# Tuning a three-helix minibinder against a bacterial RNA 2',3'-cyclic phosphodiesterase

The most distinctive feature of this site is a phenylalanine in a target loop, with a glycine before it and an alanine and a proline after it. Just beyond that apolar stretch, the same loop turns polar, with a glutamate, an asparagine and an arginine in a row. A binder here has to deal with both characters at once.

The target is RNA 2',3'-cyclic phosphodiesterase from a Deltaproteobacteria bacterium, an enzyme that opens cyclic phosphates at RNA ends. The sequence used may be one domain of it. The binder is a 64-residue helical minibinder.

Target sequence: MIRTFIAIKIPESYRQPIGELLNEFKATGAAVRWVKPESIHITLKFLGNIKEELVDEIAMKISESVGNRNSFELQAKGCGAFPSIKSPRVVWLGIHGQVDFLGELQADLEKRLVPLGFAPENRPFKAHLTLGRLKGNRGKAKLISMLREKRDFMLDPFQVKEVVLYRSDLKPTGAEYTALKVLPLGPE

Starting binder sequence: MTDEERLLALFDEYVEIVKKSPGDEEAEESVSMALKETFRKVAANDPEAVKRYLAKYDKYMEEQ

Computed backbone of the complex, before any changes:
Amino acid sequence: MIRTFIAIKIPESYRQPIGELLNEFKATGAAVRWVKPESIHITLKFLGNIKEELVDEIAMKISESVGNRNSFELQAKGCGAFPSIKSPRVVWLGIHGQVDFLGELQADLEKRLVPLGFAPENRPFKAHLTLGRLKGNRGKAKLISMLREKRDFMLDPFQVKEVVLYRSDLKPTGAEYTALKVLPLGPE
Amino acid sequence: MTDEERLLALFDEYVEIVKKSPGDEEAEESVSMALKETFRKVAANDPEAVKRYLAKYDKYMEEQ
Repeated sequence: MIRTFIAIKIPESYRQPIGELLNEFKATGAAVRWVKPESIHITLKFLGNIKEELVDEIAMKISESVGNRNSFELQAKGCGAFPSIKSPRVVWLGIHGQVDFLGELQADLEKRLVPLGFAPENRPFKAHLTLGRLKGNRGKAKLISMLREKRDFMLDPFQVKEVVLYRSDLKPTGAEYTALKVLPLGPE
Repeated sequence: MTDEERLLALFDEYVEIVKKSPGDEEAEESVSMALKETFRKVAANDPEAVKRYLAKYDKYMEEQ
């Protein structure tokens, strides 16, 4: 059994400015478990624990979904929180651009994976980059102020050229992700 | 109780938790895990039950 999920990678050009953004958030002193920059991604679907034998069949379903779709453009834009900036539980960086196209891709992936025993997600899909999860109330007022300051934060647009099936392994230092399959979209 | 009856009951329970306690991730996670496990059993054994579940699911998602 291996823990897996389907995601879109952020471009390499995003790593340094997201790392700087995270350092600014860390300086608030908020009680947050921050995500490592190298672990940040747009999650399309969590699959949970699967038998390793299922990896090829899942990859085939992903390939069927993405193989008929062109590459498309996204942009990281705007910091926020779930459920709200005033009551933050999850700190995120928003995703803009061709988000209707992304939503259609995500819905098609959900549908194709149902016959393999993967229930569709009960919450509506909302593309985002999770930056961290609150663990307590320390530094919360400063965190809220930083979230408001960063609502206009933005990075350059990027092309989504592939979808990745990841393995997740929990280490003492946090989760480590290994790409099991990389499934390309079509040209722009 | 059949696996399908359990699946539908878990879905109803999930909906009630989200309605009563929005943002209570701990309550949602427990039911969501049970729902996903039960769904896998149903999907392995009863494709028609999966269709009935998806009809209920689609109606709920349309209302959100």

The structures and the verdicts here all come from computation; nobody measured an affinity.

The loop phenylalanine is target Phe118, and the polar run is Glu121, Asn122 and Arg123. In the starting model, binder Phe39 lay in the middle of helix 2 against target Val114, Gly117, Phe118, Ala119 and Pro120. Binder Leu54, on helix 3, covered Val114 and Pro120. Around them, binder Arg40 hydrogen-bonded to the backbone of target Leu47 and Asn49, Lys36 paired with Glu121, Glu28 paired with Arg123, and Tyr14, Tyr57 and Met61 rested on the loop from Pro120 to Pro124.

Each step below was compared with the parent sequence, meaning the best design up to that point.

## 1. Ser32Asp

Ser32Asp appeared to improve predicted binding to the target, so it was carried into the parent sequence. Residue 32 is on binder helix 2, facing the polar end of the loop. The serine made no steady contact with the target. The aspartate came close to target Glu121, which is also negative, and that should be mildly unfavorable. The listed contacts therefore don't explain the gain.

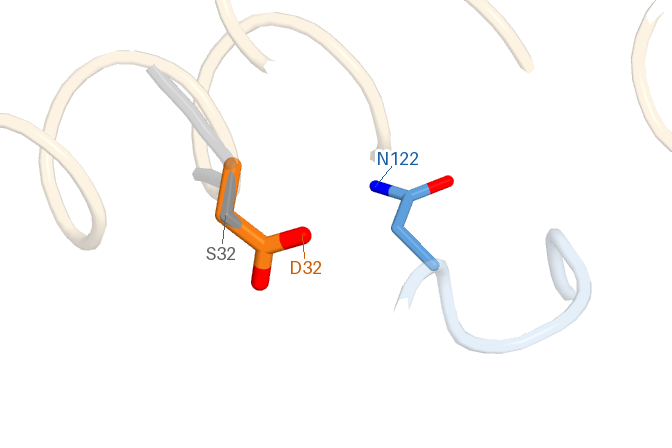
Close-up of Ser32Asp near target Asn122, with the old side chain in gray, the new one in orange and the target in blue. Throughout, dashed lines are the polar contacts of just the one model drawn; some don't hold up in repeat predictions, and the text doesn't count them.

## 2. Leu54Gln

Given Leu54Gln, the model expected diminished binding, and the parent sequence kept its leucine. Leu54 sits on binder helix 3, where it packed against target Val114 and Pro120. Glutamine only grazed those two residues, although the neighboring binder Tyr53 picked up a contact with Pro120. The likely reason is polarity: an amide is a poor partner for a valine and a proline.

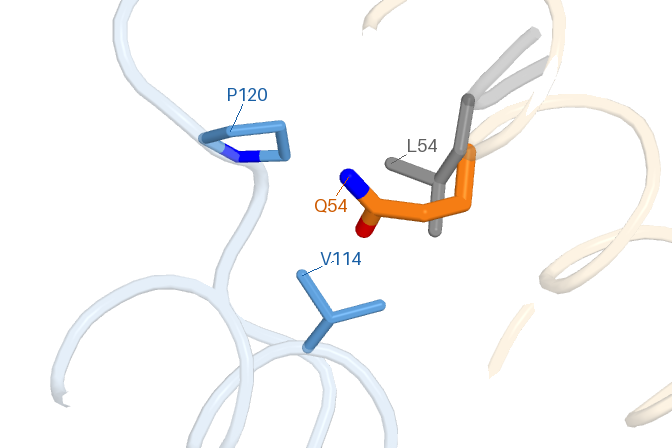
Close-up of Leu54Gln with target Val114 and Pro120.

## 3. Arg40His

The Arg40His variant was set against the parent sequence, and its predicted binding to the target was inferior, so the arginine stayed. From helix 2, the Arg40 side chain hydrogen-bonded to the backbone of target Leu47 and Asn49 and also packed on Gly117. Histidine lost both hydrogen bonds and kept only a faint touch on Gly117. Histidine is shorter, so it probably could not span the same distance.

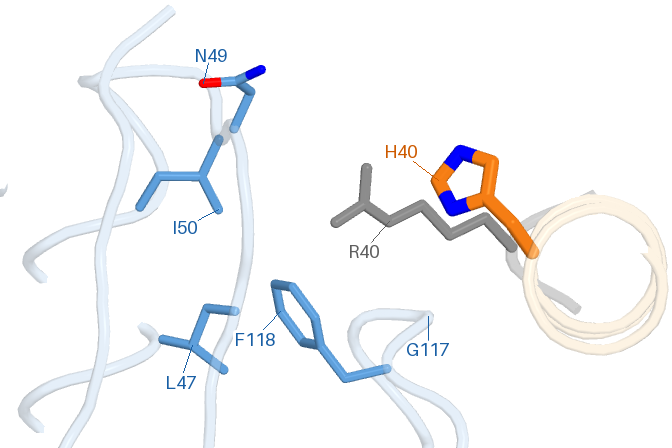
Close-up of Arg40His with target Leu47, Asn49, Ile50, Gly117 and Phe118.

## 4. Tyr57Arg

For the Tyr57Arg variant, the interface with the target was predicted to bind better, and arginine entered the parent sequence. Tyr57, on helix 3, had packed on target Pro120 and Glu121 and hydrogen-bonded to the backbone of Glu121. Arg57 kept the Pro120 packing and the backbone hydrogen bond, and added a hydrogen bond to Asn122. Elsewhere, binder Tyr14 gained a hydrogen bond to the backbone of Asn122, while binder Glu25 lost a salt bridge with target Arg89. A plausible reason is that arginine is long and rich in hydrogen-bonding groups, which suits a spot where a proline meets polar residues.

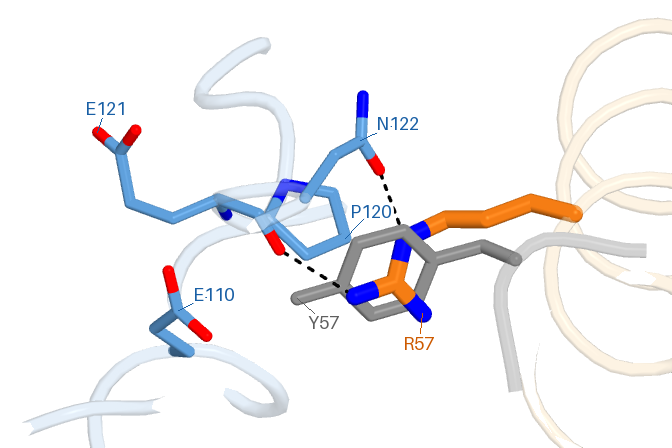
Close-up of Tyr57Arg with target Glu110, Pro120, Glu121 and Asn122.

## 5. Leu54Ile

Leu54Ile appeared to have essentially no effect on predicted binding to the target, and the parent sequence stayed as it was. Isoleucine packed on target Val114 and Pro120, just as leucine had. The two side chains are similar in size and equally greasy, so this patch probably has little reason to tell them apart.

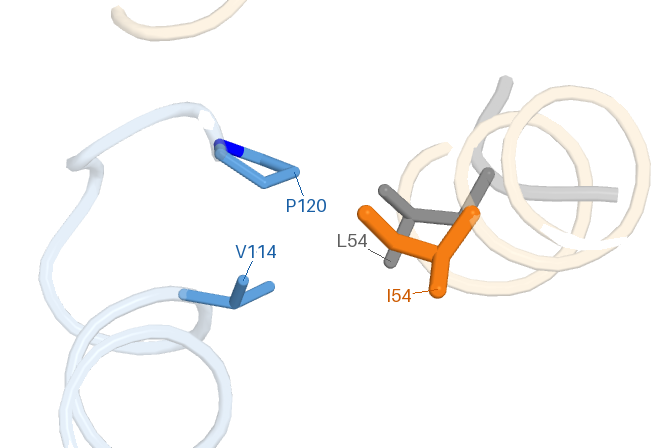
Close-up of Leu54Ile with target Val114 and Pro120.

## 6. Asp32Leu

Given Asp32Leu, the model expected binding that was about unaltered, so the aspartate from step 1 was retained. The mutation removed the like charge near target Glu121 and left a leucine that scarcely reached Asn122. Binder Met61 gained packing on target Arg123 and Pro124, but binder Tyr14 lost its hydrogen bond to the backbone of Asn122. These changes may roughly cancel. At the least, a negative charge at position 32 did not look essential in this parent sequence.

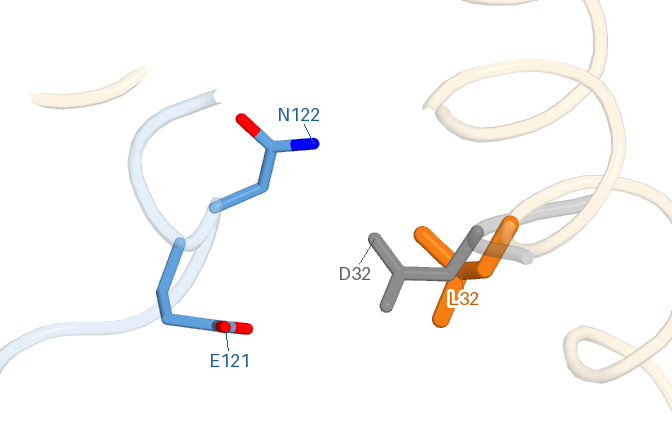
Close-up of Asp32Leu with target Glu121 and Asn122.

## 7. Phe39His

The Phe39His variant was set against the parent sequence, and its predicted binding to the target was far inferior, so phenylalanine stayed. Phe39 packed on target Gly117, Phe118, Ala119 and Pro120. With histidine, the model could not settle on a trustworthy placement, so there are no new contacts to interpret. Histidine is still aromatic but smaller and more polar, which may be a poor match for such an apolar surface.

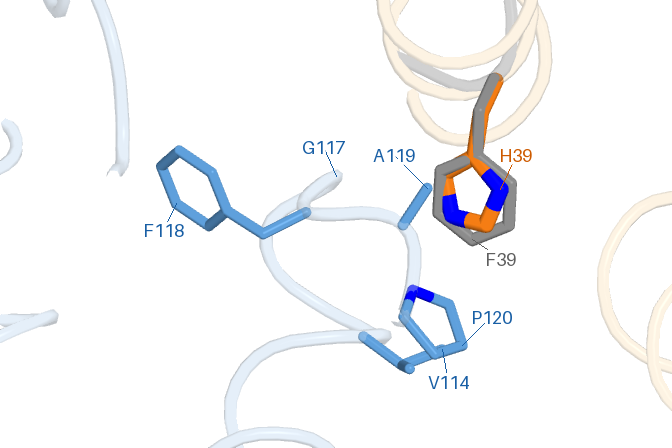
Phe39His laid onto the earlier design's pose, with target Val114, Gly117, Phe118, Ala119 and Pro120.

## 8. Phe11Asp

For the Phe11Asp variant, the interface with the target was predicted to bind much worse, and the parent sequence was unchanged. Phe11 is on binder helix 1, where it packed on target Asn122. The aspartate variant gave no reliable arrangement of the two proteins. The mutation swapped a large aromatic ring for a small charged group, and the loss of that bulk is the probable cause, though the missing pose leaves this open.

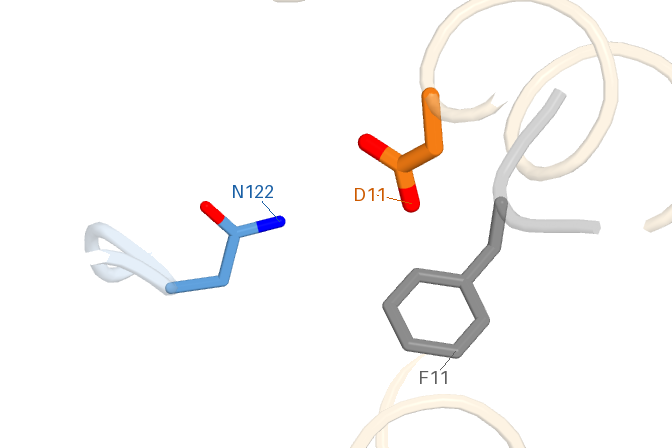
Close-up of Phe11Asp with target Asn122.

## 9. Arg57Met

Arg57Met appeared to impair predicted binding to the target, so Arg57 stayed in the parent sequence. Methionine still packed on target Pro120, but the hydrogen bonds to the Glu121 backbone and to Asn122 were gone. Binder Tyr14 also lost its hydrogen bond to the Asn122 backbone, while Met61 gained packing on Pro124. Step 6 lost the same Tyr14 hydrogen bond without a clear penalty, so the missing polar contacts of Arg57 itself are the likelier reason.

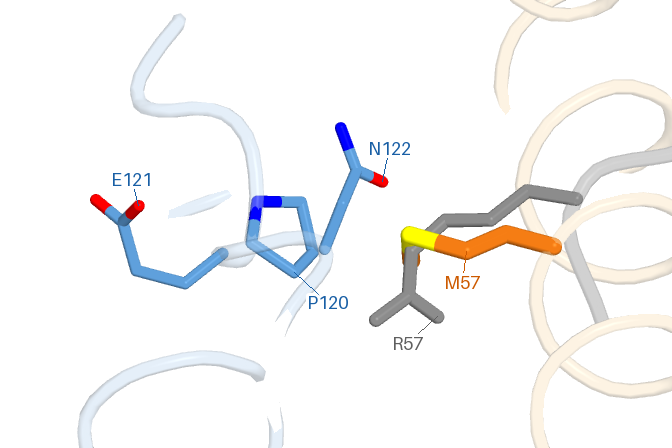
Close-up of Arg57Met with target Pro120, Glu121 and Asn122.

## 10. Leu35Met

Given Leu35Met, the model expected binding that was about unaltered, and leucine was kept. Residue 35, on helix 2, only skimmed target Asn122 before and after the mutation. Around it, binder Glu25 gained packing and a salt bridge with target Arg89, and Met61 gained packing on Arg123, while Phe39 lost its contact with Pro120. Exchanging one flexible hydrophobic side chain for another at the rim is a mild change, which fits the result.

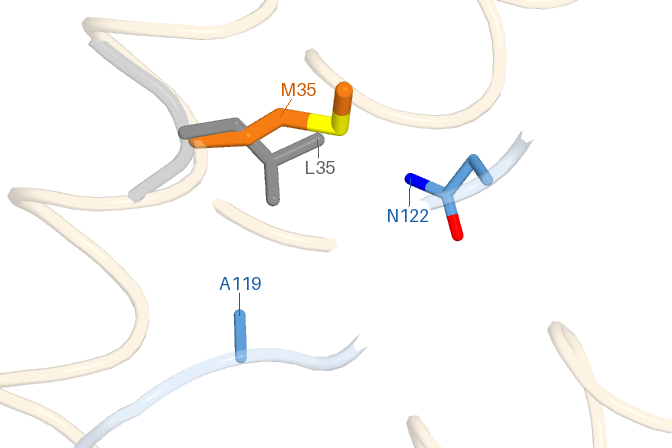
Close-up of Leu35Met with target Ala119 and Asn122.

## 11. Phe39Asn

The Phe39Asn variant was set against the parent sequence, and its predicted binding to the target was far inferior, so Phe39 remained. The phenylalanine's packing on target Gly117, Phe118, Ala119 and Pro120 had no readable replacement, because the model again reached no dependable pose. Asparagine is small and polar, so it probably can neither fill the space nor suit the greasy surroundings.

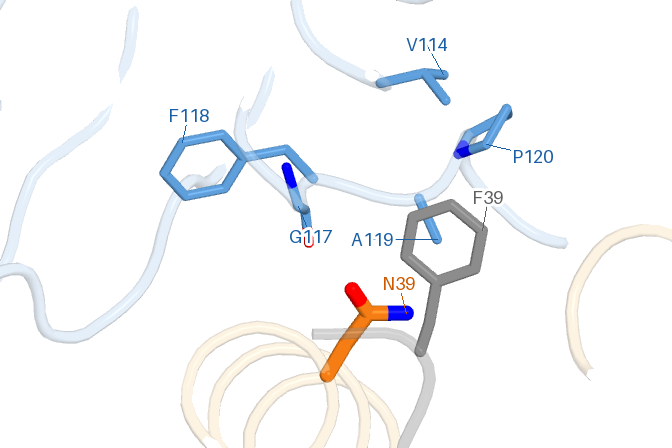
Close-up of Phe39Asn with target Val114, Gly117, Phe118, Ala119 and Pro120.

## 12. Phe39Tyr

For the Phe39Tyr variant, the interface with the target was predicted to bind worse, though not drastically so, and the parent sequence kept phenylalanine. Tyrosine still packed on target Gly117, Phe118 and Ala119, and it gained a hydrogen bond to the backbone of Val114. It lost the packing on Pro120, while binder Met61 gained contact with Arg123. Tyrosine is phenylalanine plus a hydroxyl, so the added polar group seems to have cost more here than its hydrogen bond returned.

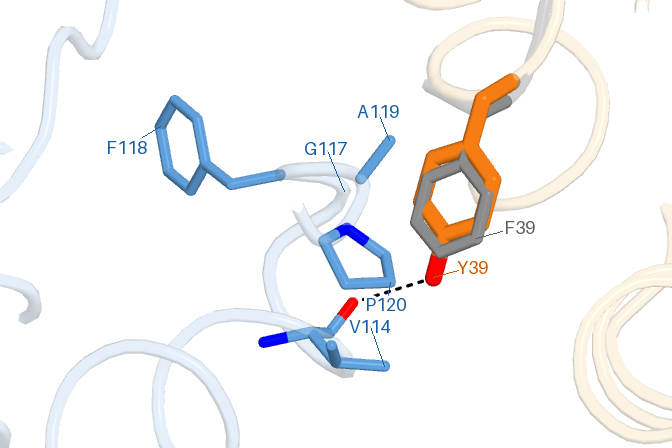
Close-up of Phe39Tyr with target Val114, Gly117, Phe118, Ala119 and Pro120.

## 13. Leu54Gln

Leu54Gln, the mutation from step 2 now made alongside Arg57, appeared to impair predicted binding to the target. Leucine stayed. This time glutamine did pack on target Val114 and Pro120, the same pair that leucine covered, so lost contact cannot be the explanation. The better inference is that touching an apolar patch is not enough, and that a polar amide is a poor thing to bury against it.

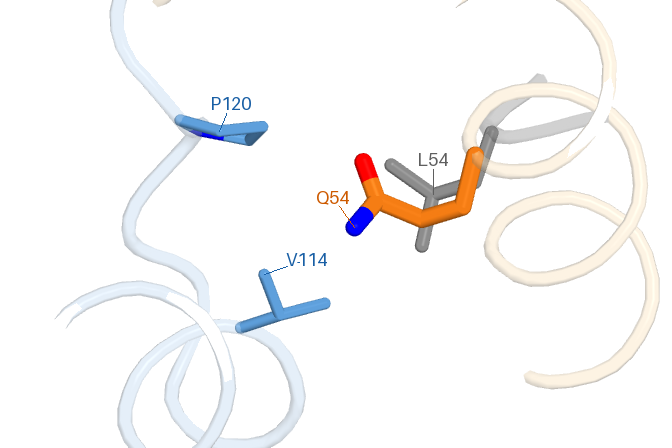
Close-up of Leu54Gln, made alongside Arg57, with target Val114 and Pro120.

## 14. Arg57Ile

Given Arg57Ile, the model expected greatly diminished binding, and the parent sequence kept its arginine. Isoleucine lost the packing on target Pro120 and both hydrogen bonds, to the Glu121 backbone and to Asn122, leaving a marginal touch on Asn122. Binder Tyr14 lost its backbone hydrogen bond as well. Isoleucine is much shorter than arginine and has no polar group, so it probably could supply neither the reach nor the hydrogen bonds.

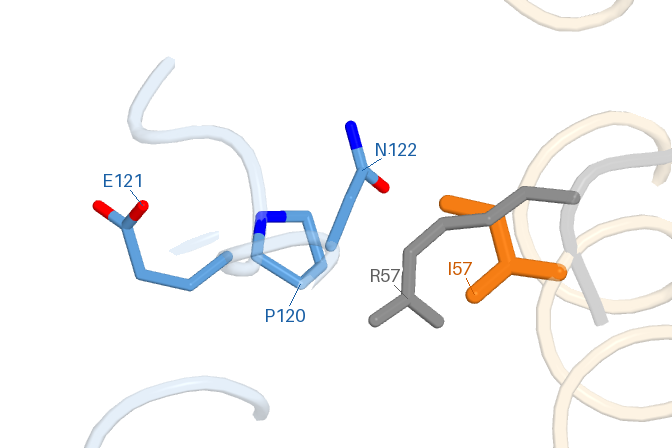
Close-up of Arg57Ile with target Pro120, Glu121 and Asn122.

## 15. Phe39Ser

The Phe39Ser variant was set against the parent sequence, and its predicted binding to the target was far inferior. Phe39 was retained. Serine replaced the ring that packed on target Gly117, Phe118, Ala119 and Pro120, and no believable pose came out. A tiny polar side chain would be expected to leave most of that apolar surface uncovered.

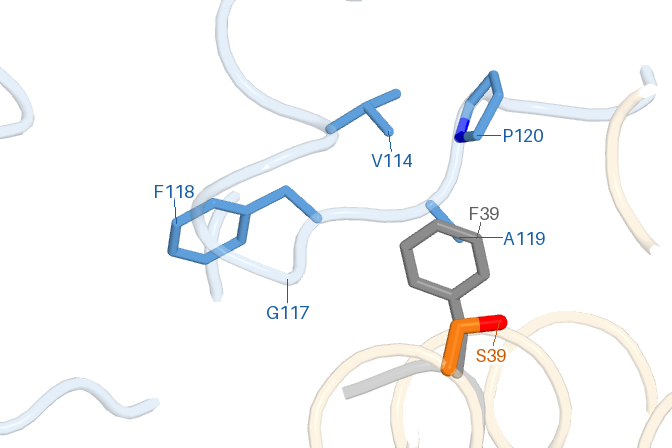
Phe39Ser laid onto the earlier design's pose, with target Val114, Gly117, Phe118, Ala119 and Pro120.

## 16. Leu54Phe

For the Leu54Phe variant, the interface with the target was predicted to bind far worse, so leucine stayed in the parent sequence. Phenylalanine still packed on target Val114 and Pro120, and binder Arg40 gained contact with Gly117, but binder Phe39 lost its packing on Pro120. That loss also occurred in step 10 without harm, so it cannot account for the result alone. Crowding by the bulkier ring is a reasonable guess, but the contacts don't prove it.

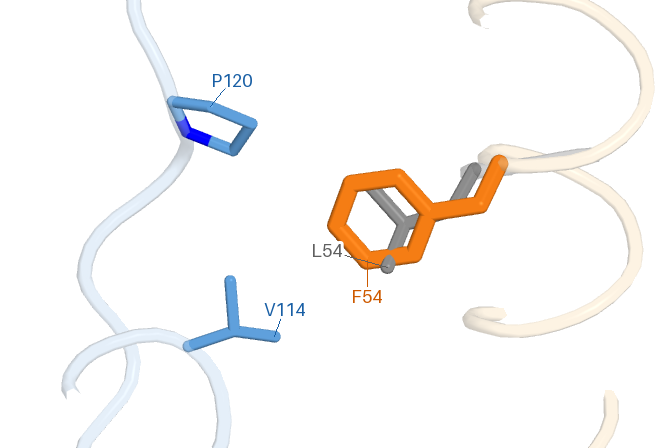
Close-up of Leu54Phe with target Val114 and Pro120.

## 17. Glu28Arg

Glu28Arg appeared to improve predicted binding to the target, and it joined the parent sequence. This one is counterintuitive. Glu28, on helix 2, had made a salt bridge with target Arg123. Arg28 put a like charge there instead, yet it packed on Arg123, and binder Met61 gained packing on the same residue. The long arginine side chain may make up in packing what it loses in charge pairing, but the contacts don't settle the matter.

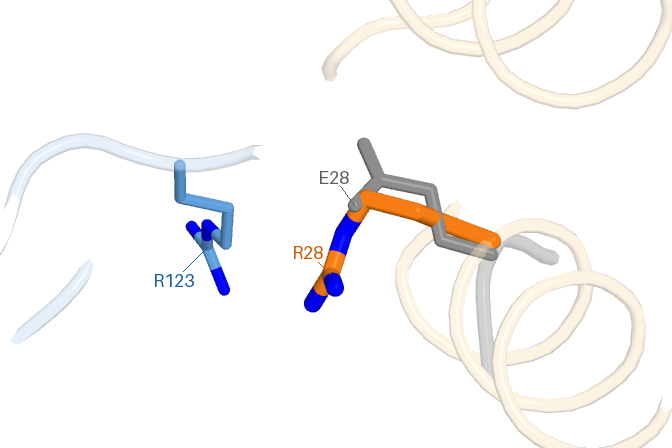
Close-up of Glu28Arg with target Arg123.

## 18. Tyr14Lys

Given Tyr14Lys, the model expected severely diminished binding, and tyrosine was kept. Tyr14, on helix 1, had packed on target Asn122 and hydrogen-bonded to its backbone. Lysine gave up both for a salt bridge with Glu121. Nearby, binder Glu25 lost its salt bridge with Arg123, Arg28 lost its packing there, and Asp32 no longer sat close to Glu121. One new charge pair probably could not replace an aromatic side chain that both packed and hydrogen-bonded.

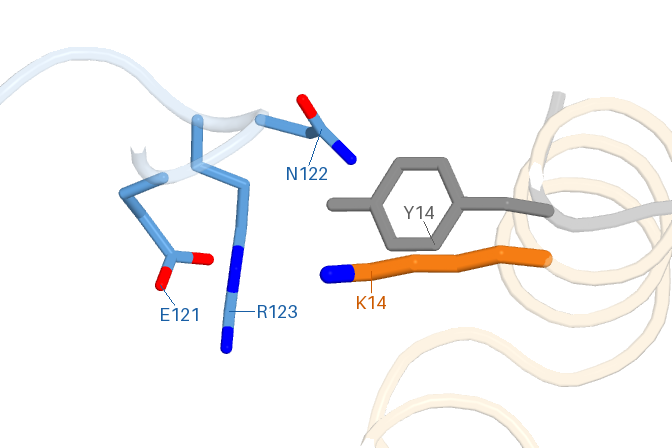
Close-up of Tyr14Lys with target Glu121, Asn122 and Arg123.

## The best design, and what this target wants

The overall best was the design from step 17, carrying Ser32Asp, Tyr57Arg and Glu28Arg. It was predicted to bind far better than the starting design.

Final binder sequence: MTDEERLLALFDEYVEIVKKSPGDEEARESVDMALKETFRKVAANDPEAVKRYLAKRDKYMEEQ

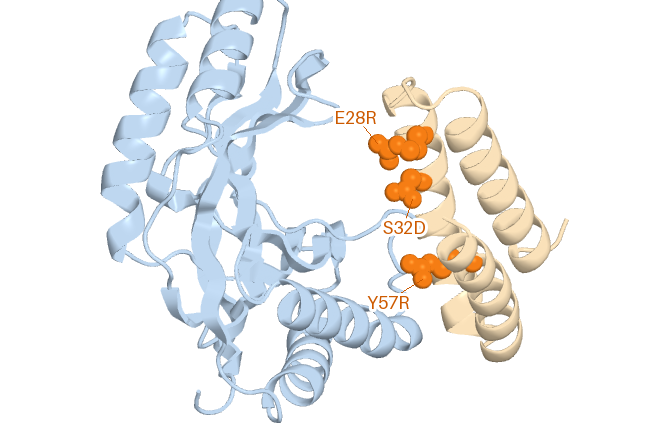
The whole final complex, with the target in pale blue, the binder in pale orange and the side chains that differ from the start as orange spheres.

The predictions favor phenylalanine at position 39, against the apolar stretch from target Val114 to Pro120. Histidine, asparagine and serine there were all expected to be far worse, and even tyrosine lost ground. Next to it, position 54 favors a mid-sized aliphatic side chain: leucine and isoleucine were about equal, while polar glutamine and bulky phenylalanine were both predicted to be worse.

Where the loop turns polar, the predictions favor arginine at position 57, able to pack on Pro120 while hydrogen-bonding to Glu121 and Asn122. Tyrosine ranked below it, as did methionine and isoleucine. Position 40 favors arginine over histidine, for its hydrogen bonds to the backbone of Leu47 and Asn49. On helix 1, the aromatic residues Phe11 and Tyr14 are best left alone, although each was tested with only one charged replacement.

Positions 28 and 32 call for more caution. Arginine was favored over glutamate at 28, despite facing Arg123, so matching opposite charges is not a dependable rule here. Aspartate beat serine at 32, but leucine later did about as well as aspartate, so the charge itself may not matter. Position 35 accepted leucine or methionine. Lys36 pairs with Glu121 and Glu25 with Arg123 in the final model, but neither was mutated, so their importance is only suggested by those contacts.

Above all, the predictions favor keeping polar groups out of the patch around Phe118 and placing long, hydrogen-bonding side chains where the loop reaches Glu121 and Asn122.